The target is a Tir chaperone protein (CesT) family protein from an unclassified Rhizobacter, possibly a single domain of it.

Target sequence: MSDALFTASNGFMPSVSINLTLHGESLTLTRVCGIETGDQLVIECRLGRIPPGREALWHERLLTLNFQLCTLQRSGFSLCPNSADVICASTYRLDATSPDQIYGSAVHLAASVRQWRRILSETDA

Starting minibinder sequence: SLEEKIERLKRYMEEFARKRGLDIDVEIVVDDPDDDDEEDEVFRLLAQLAYLIMQIVYQHYVKKRDEDRVESIEEDIDEFERWAEDEAR

Computed backbone of the complex, before any changes:
Amino acid sequence: MSDALFTASNGFMPSVSINLTLHGESLTLTRVCGIETGDQLVIECRLGRIPPGREALWHERLLTLNFQLCTLQRSGFSLCPNSADVICASTYRLDATSPDQIYGSAVHLAASVRQWRRILSETDA
Amino acid sequence: SLEEKIERLKRYMEEFARKRGLDIDVEIVVDDPDDDDEEDEVFRLLAQLAYLIMQIVYQHYVKKRDEDRVESIEEDIDEFERWAEDEAR
Repeated sequence: MSDALFTASNGFMPSVSINLTLHGESLTLTRVCGIETGDQLVIECRLGRIPPGREALWHERLLTLNFQLCTLQRSGFSLCPNSADVICASTYRLDATSPDQIYGSAVHLAASVRQWRRILSETDA
Repeated sequence: SLEEKIERLKRYMEEFARKRGLDIDVEIVVDDPDDDDEEDEVFRLLAQLAYLIMQIVYQHYVKKRDEDRVESIEEDIDEFERWAEDEAR
């Protein structure tokens, strides 16, 4: 399986990241330059760790939200393998995406995070 | 050194954000390069990412029709490009 972020090759595959806070939400912008994938920009937002004891509920909610994200926004939730944080990420080809389009997507992502945290944290009935 | 170049780039980006009163908190993370050629590649990619971020901020103010900030950002981006080219040598 190839991940659009890190389609591997046999060479040096540097990545560099800059963290930004936009509208109170922390975003990580990572540039990946691979031989096969070309220049790509990944924008990530960390939503935090799943509360202990709430894993099944959060997984269900994340999968439900992913249906919308995958079909409408071309983004996805995942768990960071190193920290177990919930991450929402979008990937852009730099040769096909203008800075204006990237700006609009970043603002939309930052604005959506507050709503997603609320949905994920809602108490059971 | 790469560490010195990264620190100067970070300060440039922080000043860029401060001039616009933006809520941008800059933290730079890079892979650990093994040799001088890899160090040069890392710096080039980081400078290009910083440039992209400045272009994103530029587009924000173009859309808001904030002409004073657009002109100021254009000047800062031009200065950044000259600095980054010098540092890449």

The structures and binding changes described here are a computational model's predictions, and none has been observed in an experiment.

The first trial makes the binder substitutions Q48K, I56M and K64R, and computed binding goes up. In the binder's second helix, Met56 keeps the contacts Ile56 had with the target's Ile102 and Tyr103 and also reaches its Leu29, which suggests that a longer, flexible side chain suits this hydrophobic patch. Lys48 still lies against target Arg31, now with a backbone hydrogen bond, while position 64 makes no lasting contact either way. Two contacts elsewhere drop away, and no single substitution can take the credit. All three carry forward as the working design.

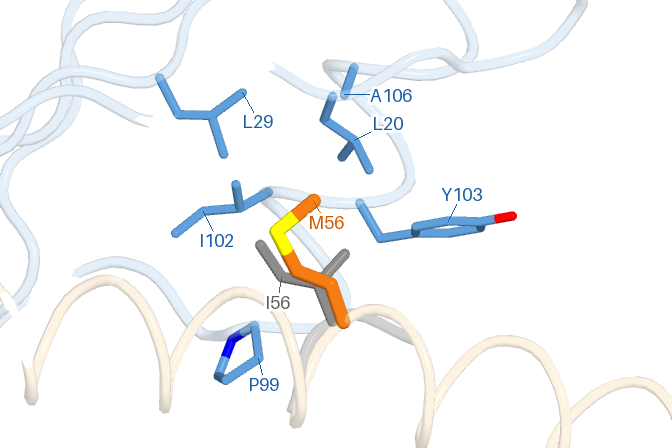
I56M beside target Leu29, Ile102 and Tyr103, with the old side chain in gray, the new one in orange and the target's residues in blue. The close-ups each come from a single predicted structure, whose polar contacts are dashed; the discussion ignores those that don't recur across predictions.

Trial 2 tests L45Q alone, and the modelled interaction gets stronger. Leu45, also in the second helix, rested on the target's Pro14, Ser15, Val16 and Arg31. Gln45 stays on Pro14 and Val16, reaches target Cys33 and forms a hydrogen bond to Arg31, although binder Lys48 loses its own bond to that residue. Glutamine probably fits because its carbon stem can pack while its amide engages the arginine. It joins the working design.

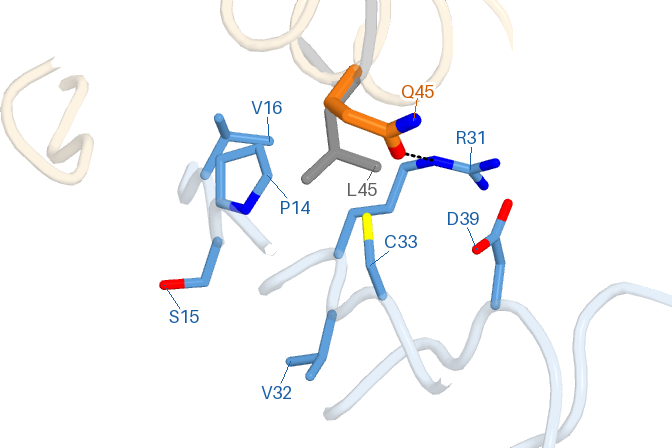
L45Q among target Pro14, Val16, Arg31 and Cys33.

With E27Y, E38R and L46I in trial 3, computed binding goes down sharply. In the binder's loop, Tyr27 leans on target Asn19 without the hydrogen bond that glutamate made. In the second helix, Arg38 only grazes target Phe12, and Ile46 keeps target Val16 but loses Ile18. Each site gives something up, so any of them could contribute, and the set is discarded.

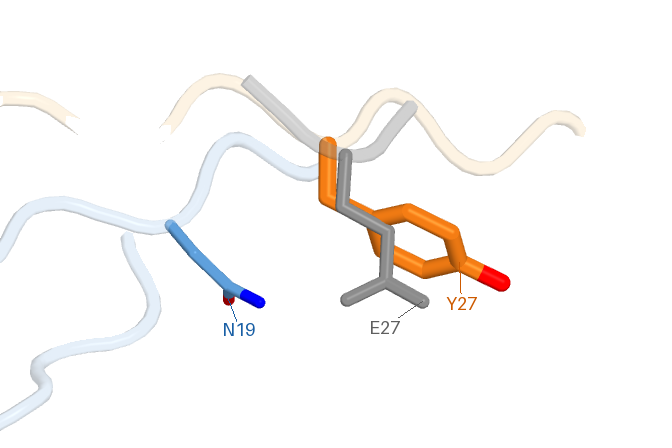
E27Y next to target Asn19.

Trial 4 combines I24M, E38D and V42P, and is computed to be strongly unfavorable. In the binder's strand, Met24 sits on target Leu20 just as isoleucine did. The shorter Asp38, however, no longer reaches target Phe12, and Pro42 leaves both Phe12 and Pro14. Proline also tends to disrupt helices, making those two substitutions the likelier causes. The working design stays as it is.

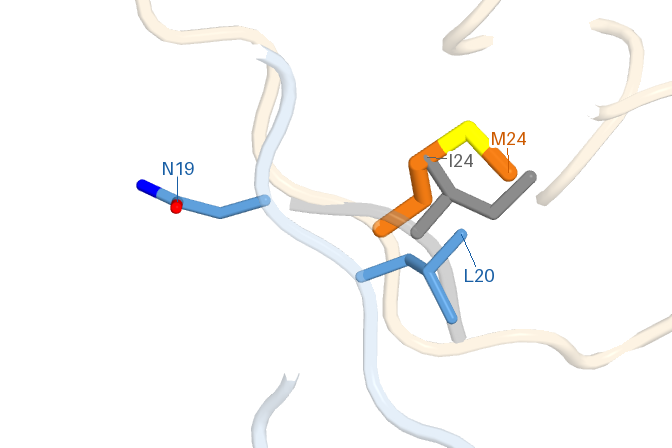
I24M near target Asn19 and Leu20.

The modelled interaction gets weaker in trial 5, with E27Q, I28F and E41Q. Binder position 27 trades its hydrogen bond to target Asn19 for packing and a backbone bond with target Ser17. Phe28 remains at the fringe of the interface, while Gln41 keeps target Pro14 but lets go of Phe12. The new bond apparently does not repay the losses, and none of the three is kept.

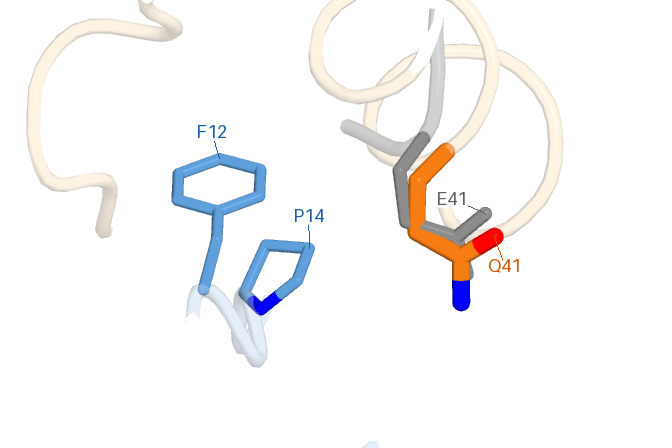
E41Q beside target Phe12 and Pro14.

Trial 6 makes the single substitution Q45N, and computed binding drops steeply. Asparagine offers the same amide on a stem one carbon shorter. It still bonds to the target's Arg31 and touches its Val16, but misses Pro14 and Cys33, and binder residues 27, 30 and 38 lose contacts too. Reach seems to matter along with the hydrogen bond, so Gln45 stays.

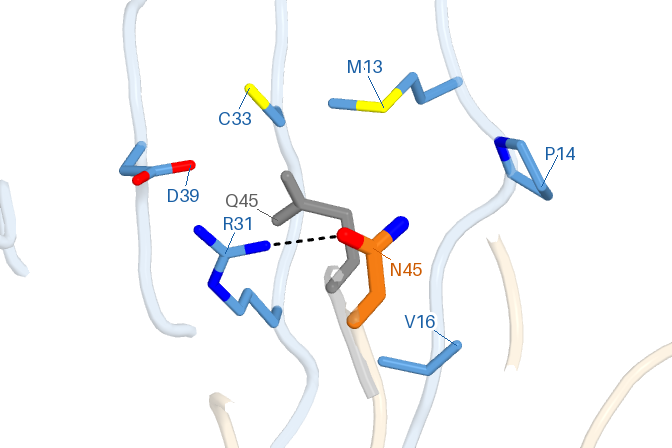
Q45N with target Pro14, Val16, Arg31 and Cys33.

In trial 7, D25E leaves computed binding about the same. Asp25, in the binder's strand, made a backbone hydrogen bond with target Asn19, whereas Glu25 only brushes the target's Asn19, Leu20 and Thr21. The contacts do not explain why losing that bond costs so little. The working design keeps Asp25.

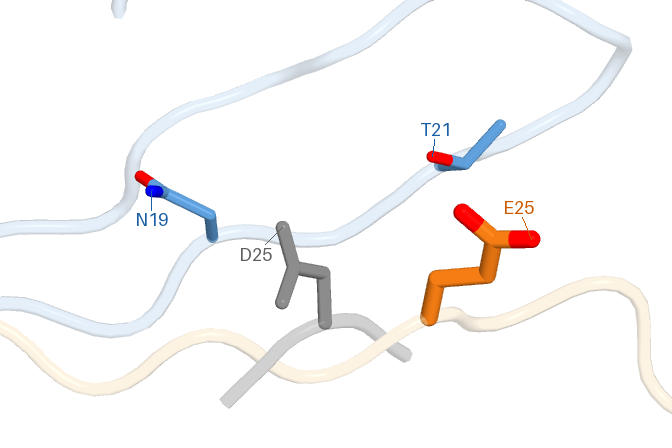
D25E alongside target Asn19 and Thr21.

Trial 8 brings D25V, L52A and H60E, and the modelled interaction gets much weaker. No reliable bound structure emerges, so only the old contacts offer clues. Binder Leu52 nestled among the target's Leu41, Pro99 and Ile102, His60 both touched and bonded to target Tyr103, and Asp25 paired with target Asn19. Alanine would probably leave a hydrophobic gap at position 52, though the other substitutions may share the blame. All are dropped.

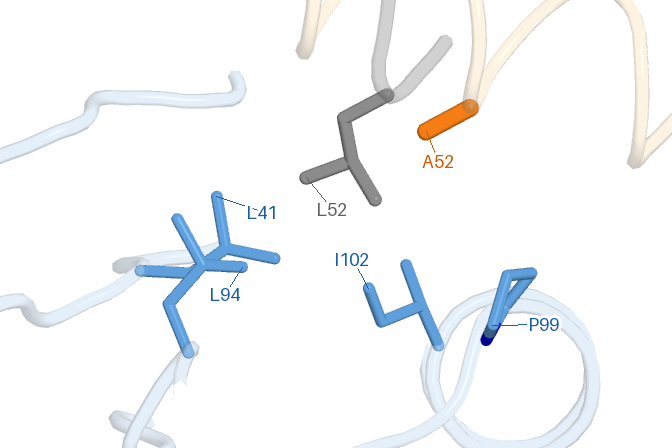
L52A among target Leu41, Leu94, Pro99 and Ile102.

Together, I24Y, L52I and M56I in trial 9 are computed to be highly unfavorable. The binder shifts, and Tyr24 meets target Ile18 in place of Leu20. Ile52 touches target Leu94 instead of leucine's former partners, while Ile56 loses target Pro99 and Tyr103. Isoleucine branches close to the backbone and may fit this patch poorly despite being hydrophobic, but that effect is not isolated here. The working design is unchanged.

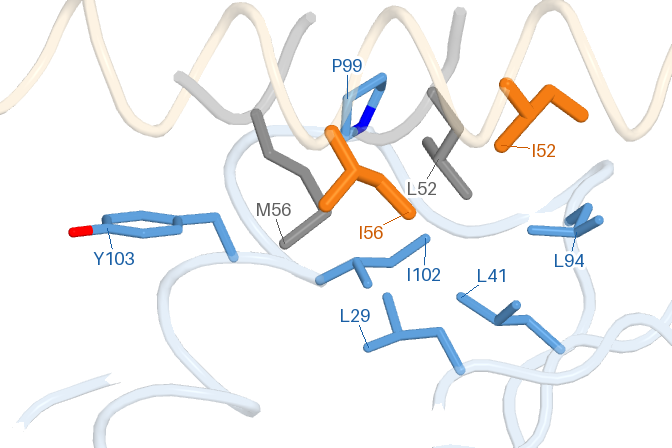
M56I and L52I with target Leu29, Leu41, Leu94, Pro99, Ile102 and Tyr103.

Trial 10 introduces V30H, V42Y and A50W, and computed binding goes down. Both new aromatic residues in the helix gain contact: Tyr42 adds target Val16, and Trp50 presses on target Ile18, which alanine hardly reached. In the binder's loop, though, His30 loses Val16, and Val29 loses its backbone bond with target Ser17. The added bulk may come at the loop's expense, and the set is not retained.

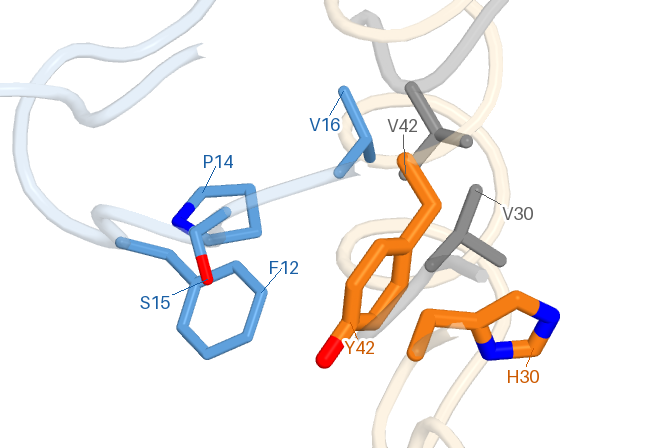
V42Y and V30H near target Phe12, Pro14, Ser15 and Val16.

For D23Y, V30P and E38N in trial 11, the modelled interaction gets weaker. Tyr23 preserves the binder strand's packing and backbone bond with target Thr21. Pro30 and Asn38 disengage from the target's Val16 and Phe12 respectively, and binder Val42 comes away from target Phe12 and Pro14. Loosening this end of the interface is the likelier explanation. Nothing carries forward.

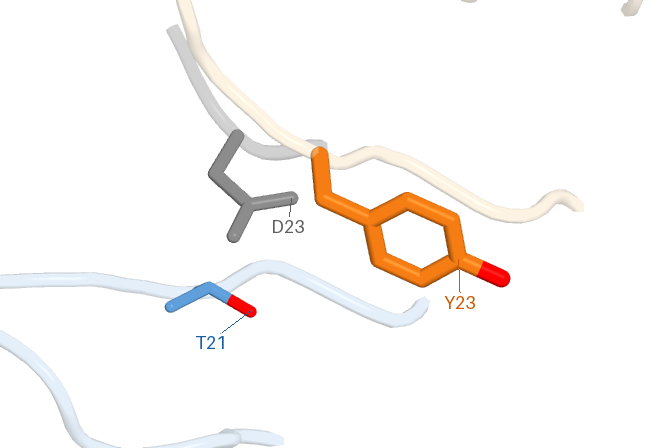
D23Y next to target Thr21.

Trial 12 tries Q45M, A50F and K63H, and computed binding falls a long way. Met45 keeps a backbone bond to target Arg31 but lacks glutamine's amide and loses target Cys33. Phe50 scarcely meets target Ile18, and His63 replaces the salt bridge to target Asp100 with a hydrogen bond, while also touching Tyr103. The binder shifts, shedding strand and loop contacts. Any of the three could be responsible, and none is adopted.

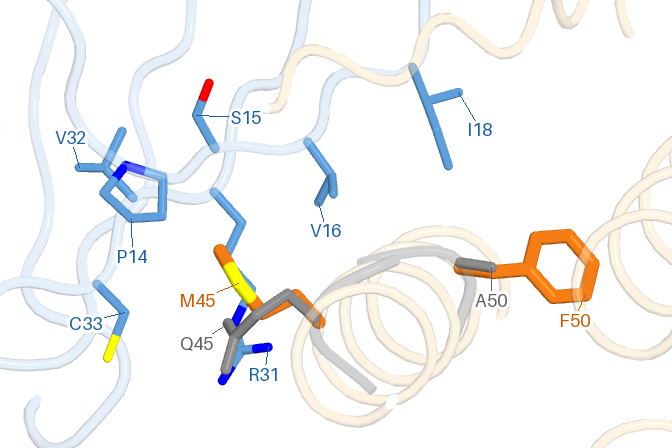
Q45M and A50F with target Pro14, Val16, Ile18, Arg31 and Cys33.

D23P, L46I and A50P make up trial 13, which is computed to be very unfavorable. Proline has no backbone NH to donate, which may be why Pro23 loses the backbone bond with target Thr21. Ile46 again loses target Ile18, and although Pro50 touches that residue, it probably strains the binder's helix. The working design stands.

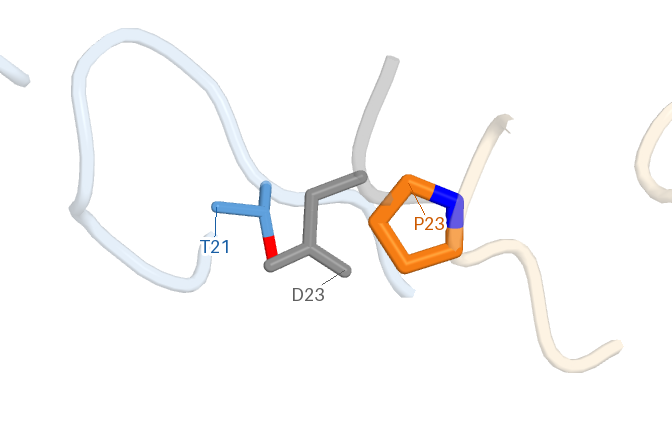
D23P beside target Thr21.

Trial 14 tests A50L by itself, and the modelled interaction gets far weaker. Leucine makes fuller contact with target Ile18 than alanine did. Yet binder Val29 loses its backbone bond with target Ser17, Ile53 leaves target Leu29, and Met56 leaves target Pro99. The larger side chain may act as a wedge, gaining a local contact while disturbing the wider fit. Ala50 is kept.

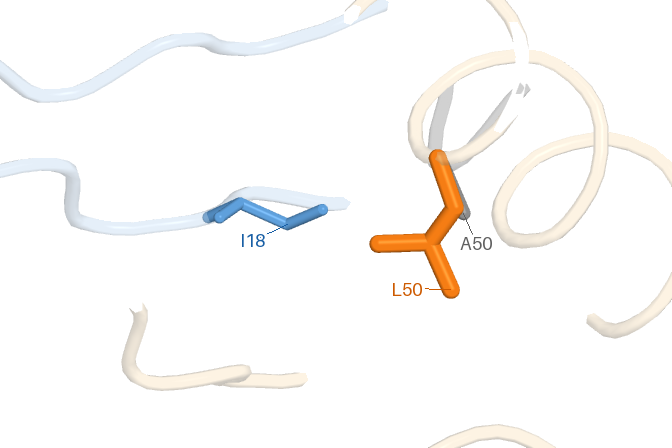
A50L next to target Ile18.

With A50Q alone in trial 15, computed binding goes down heavily. Gln50 finds no stable partner, the binder moves, and its Gln45 loses the hydrogen bond to target Arg31. Since a hydrophobic and a polar replacement each fare badly on their own, small size is probably what matters here. Alanine remains in the working design.

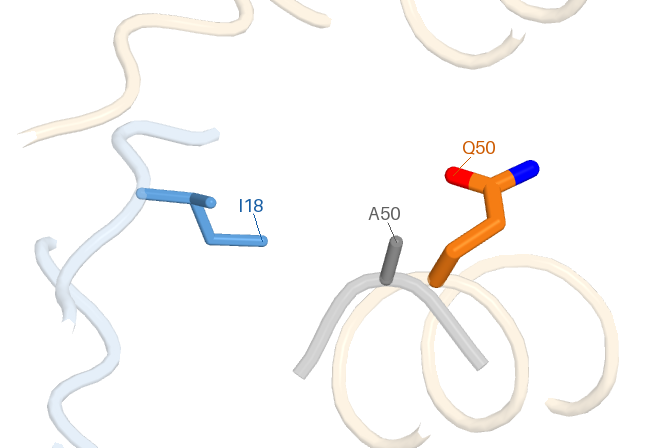
A50Q near target Ile18.

Trial 16 combines V26A, V29L and L46Y, and the modelled interaction is essentially unchanged. Tyr46 covers the target's Val16 and Ile18 as leucine did, and Ala26 stays peripheral. Leu29 touches target Ser17 without the old backbone bond, but binder Glu27 picks one up with that same serine, and binder Val30 moves from target Val16 to Pro14. The loop seems to compensate by rearranging. These substitutions are not carried forward.

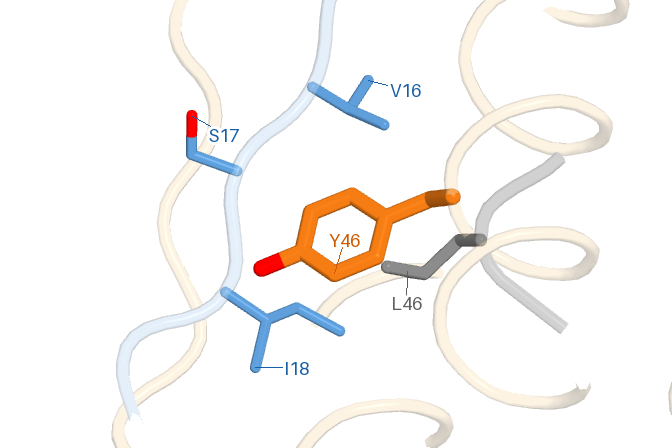
L46Y alongside target Val16, Ser17 and Ile18.

In trial 17, I24H, L52K and Q59R are computed to be strongly unfavorable, and the binder cannot be placed with confidence. Previously, Ile24 rested on target Leu20, Gln59 on target Asp100, and Leu52 among the target's Leu41, Pro99 and Ile102. Burying a charged lysine in that hydrophobic cluster is a plausible cause, though it is not tested alone. The set is discarded.

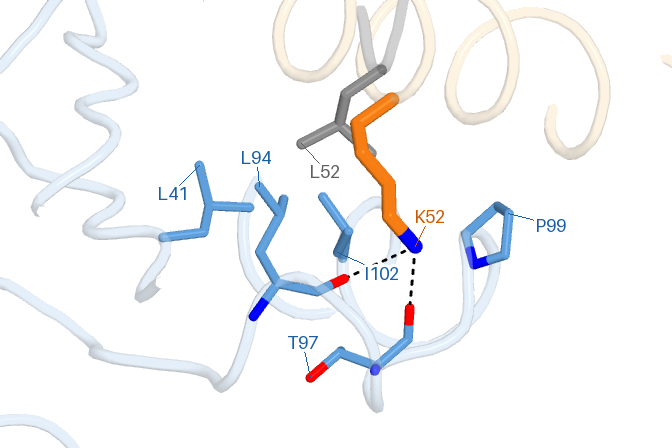
L52K among target Leu41, Leu94, Pro99 and Ile102.

The best design overall is the working design from trial 2, carrying L45Q, Q48K, I56M and K64R. Its predicted binding is far stronger than that of the starting design, and its interface is modelled with confidence.

Final sequence: SLEEKIERLKRYMEEFARKRGLDIDVEIVVDDPDDDDEEDEVFRQLAKLAYLIMQMVYQHYVKRRDEDRVESIEEDIDEFERWAEDEAR

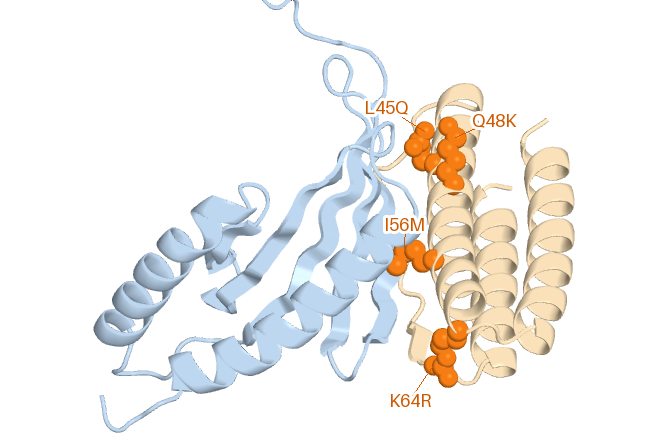
The whole final complex, with the target in pale blue, the binder in pale orange and the side chains that differ from the start as orange spheres.

For this target, the predictions favor a binder helix with a closely fitted hydrophobic face. Leu52 and Met56 cover the patch formed by the target's Leu29, Leu41, Pro99, Ile102 and Tyr103, while binder Leu46, Leu49 and Ile53 lie along the target's Val16, Ile18 and Leu20. Position 46 appears to accept tyrosine too. The clearest single-site preferences are glutamine at 45, long enough to pack while bonding to target Arg31, and a small alanine at 50.

Around that core, the favored design keeps Glu38, Glu41 and Val42 against target Phe12, His60 bonded to target Tyr103, and Lys63 in a salt bridge with target Asp100. Its strand and loop pair backbone to backbone with the target's Ser17, Asn19 and Thr21. The predictions argue against enlarging binder position 50 or shortening position 45. With less certainty, because these substitutions come in groups, they also discourage isoleucine at 46, a small, charged or beta-branched residue at 52, and proline in the contacting helix, strand or loop.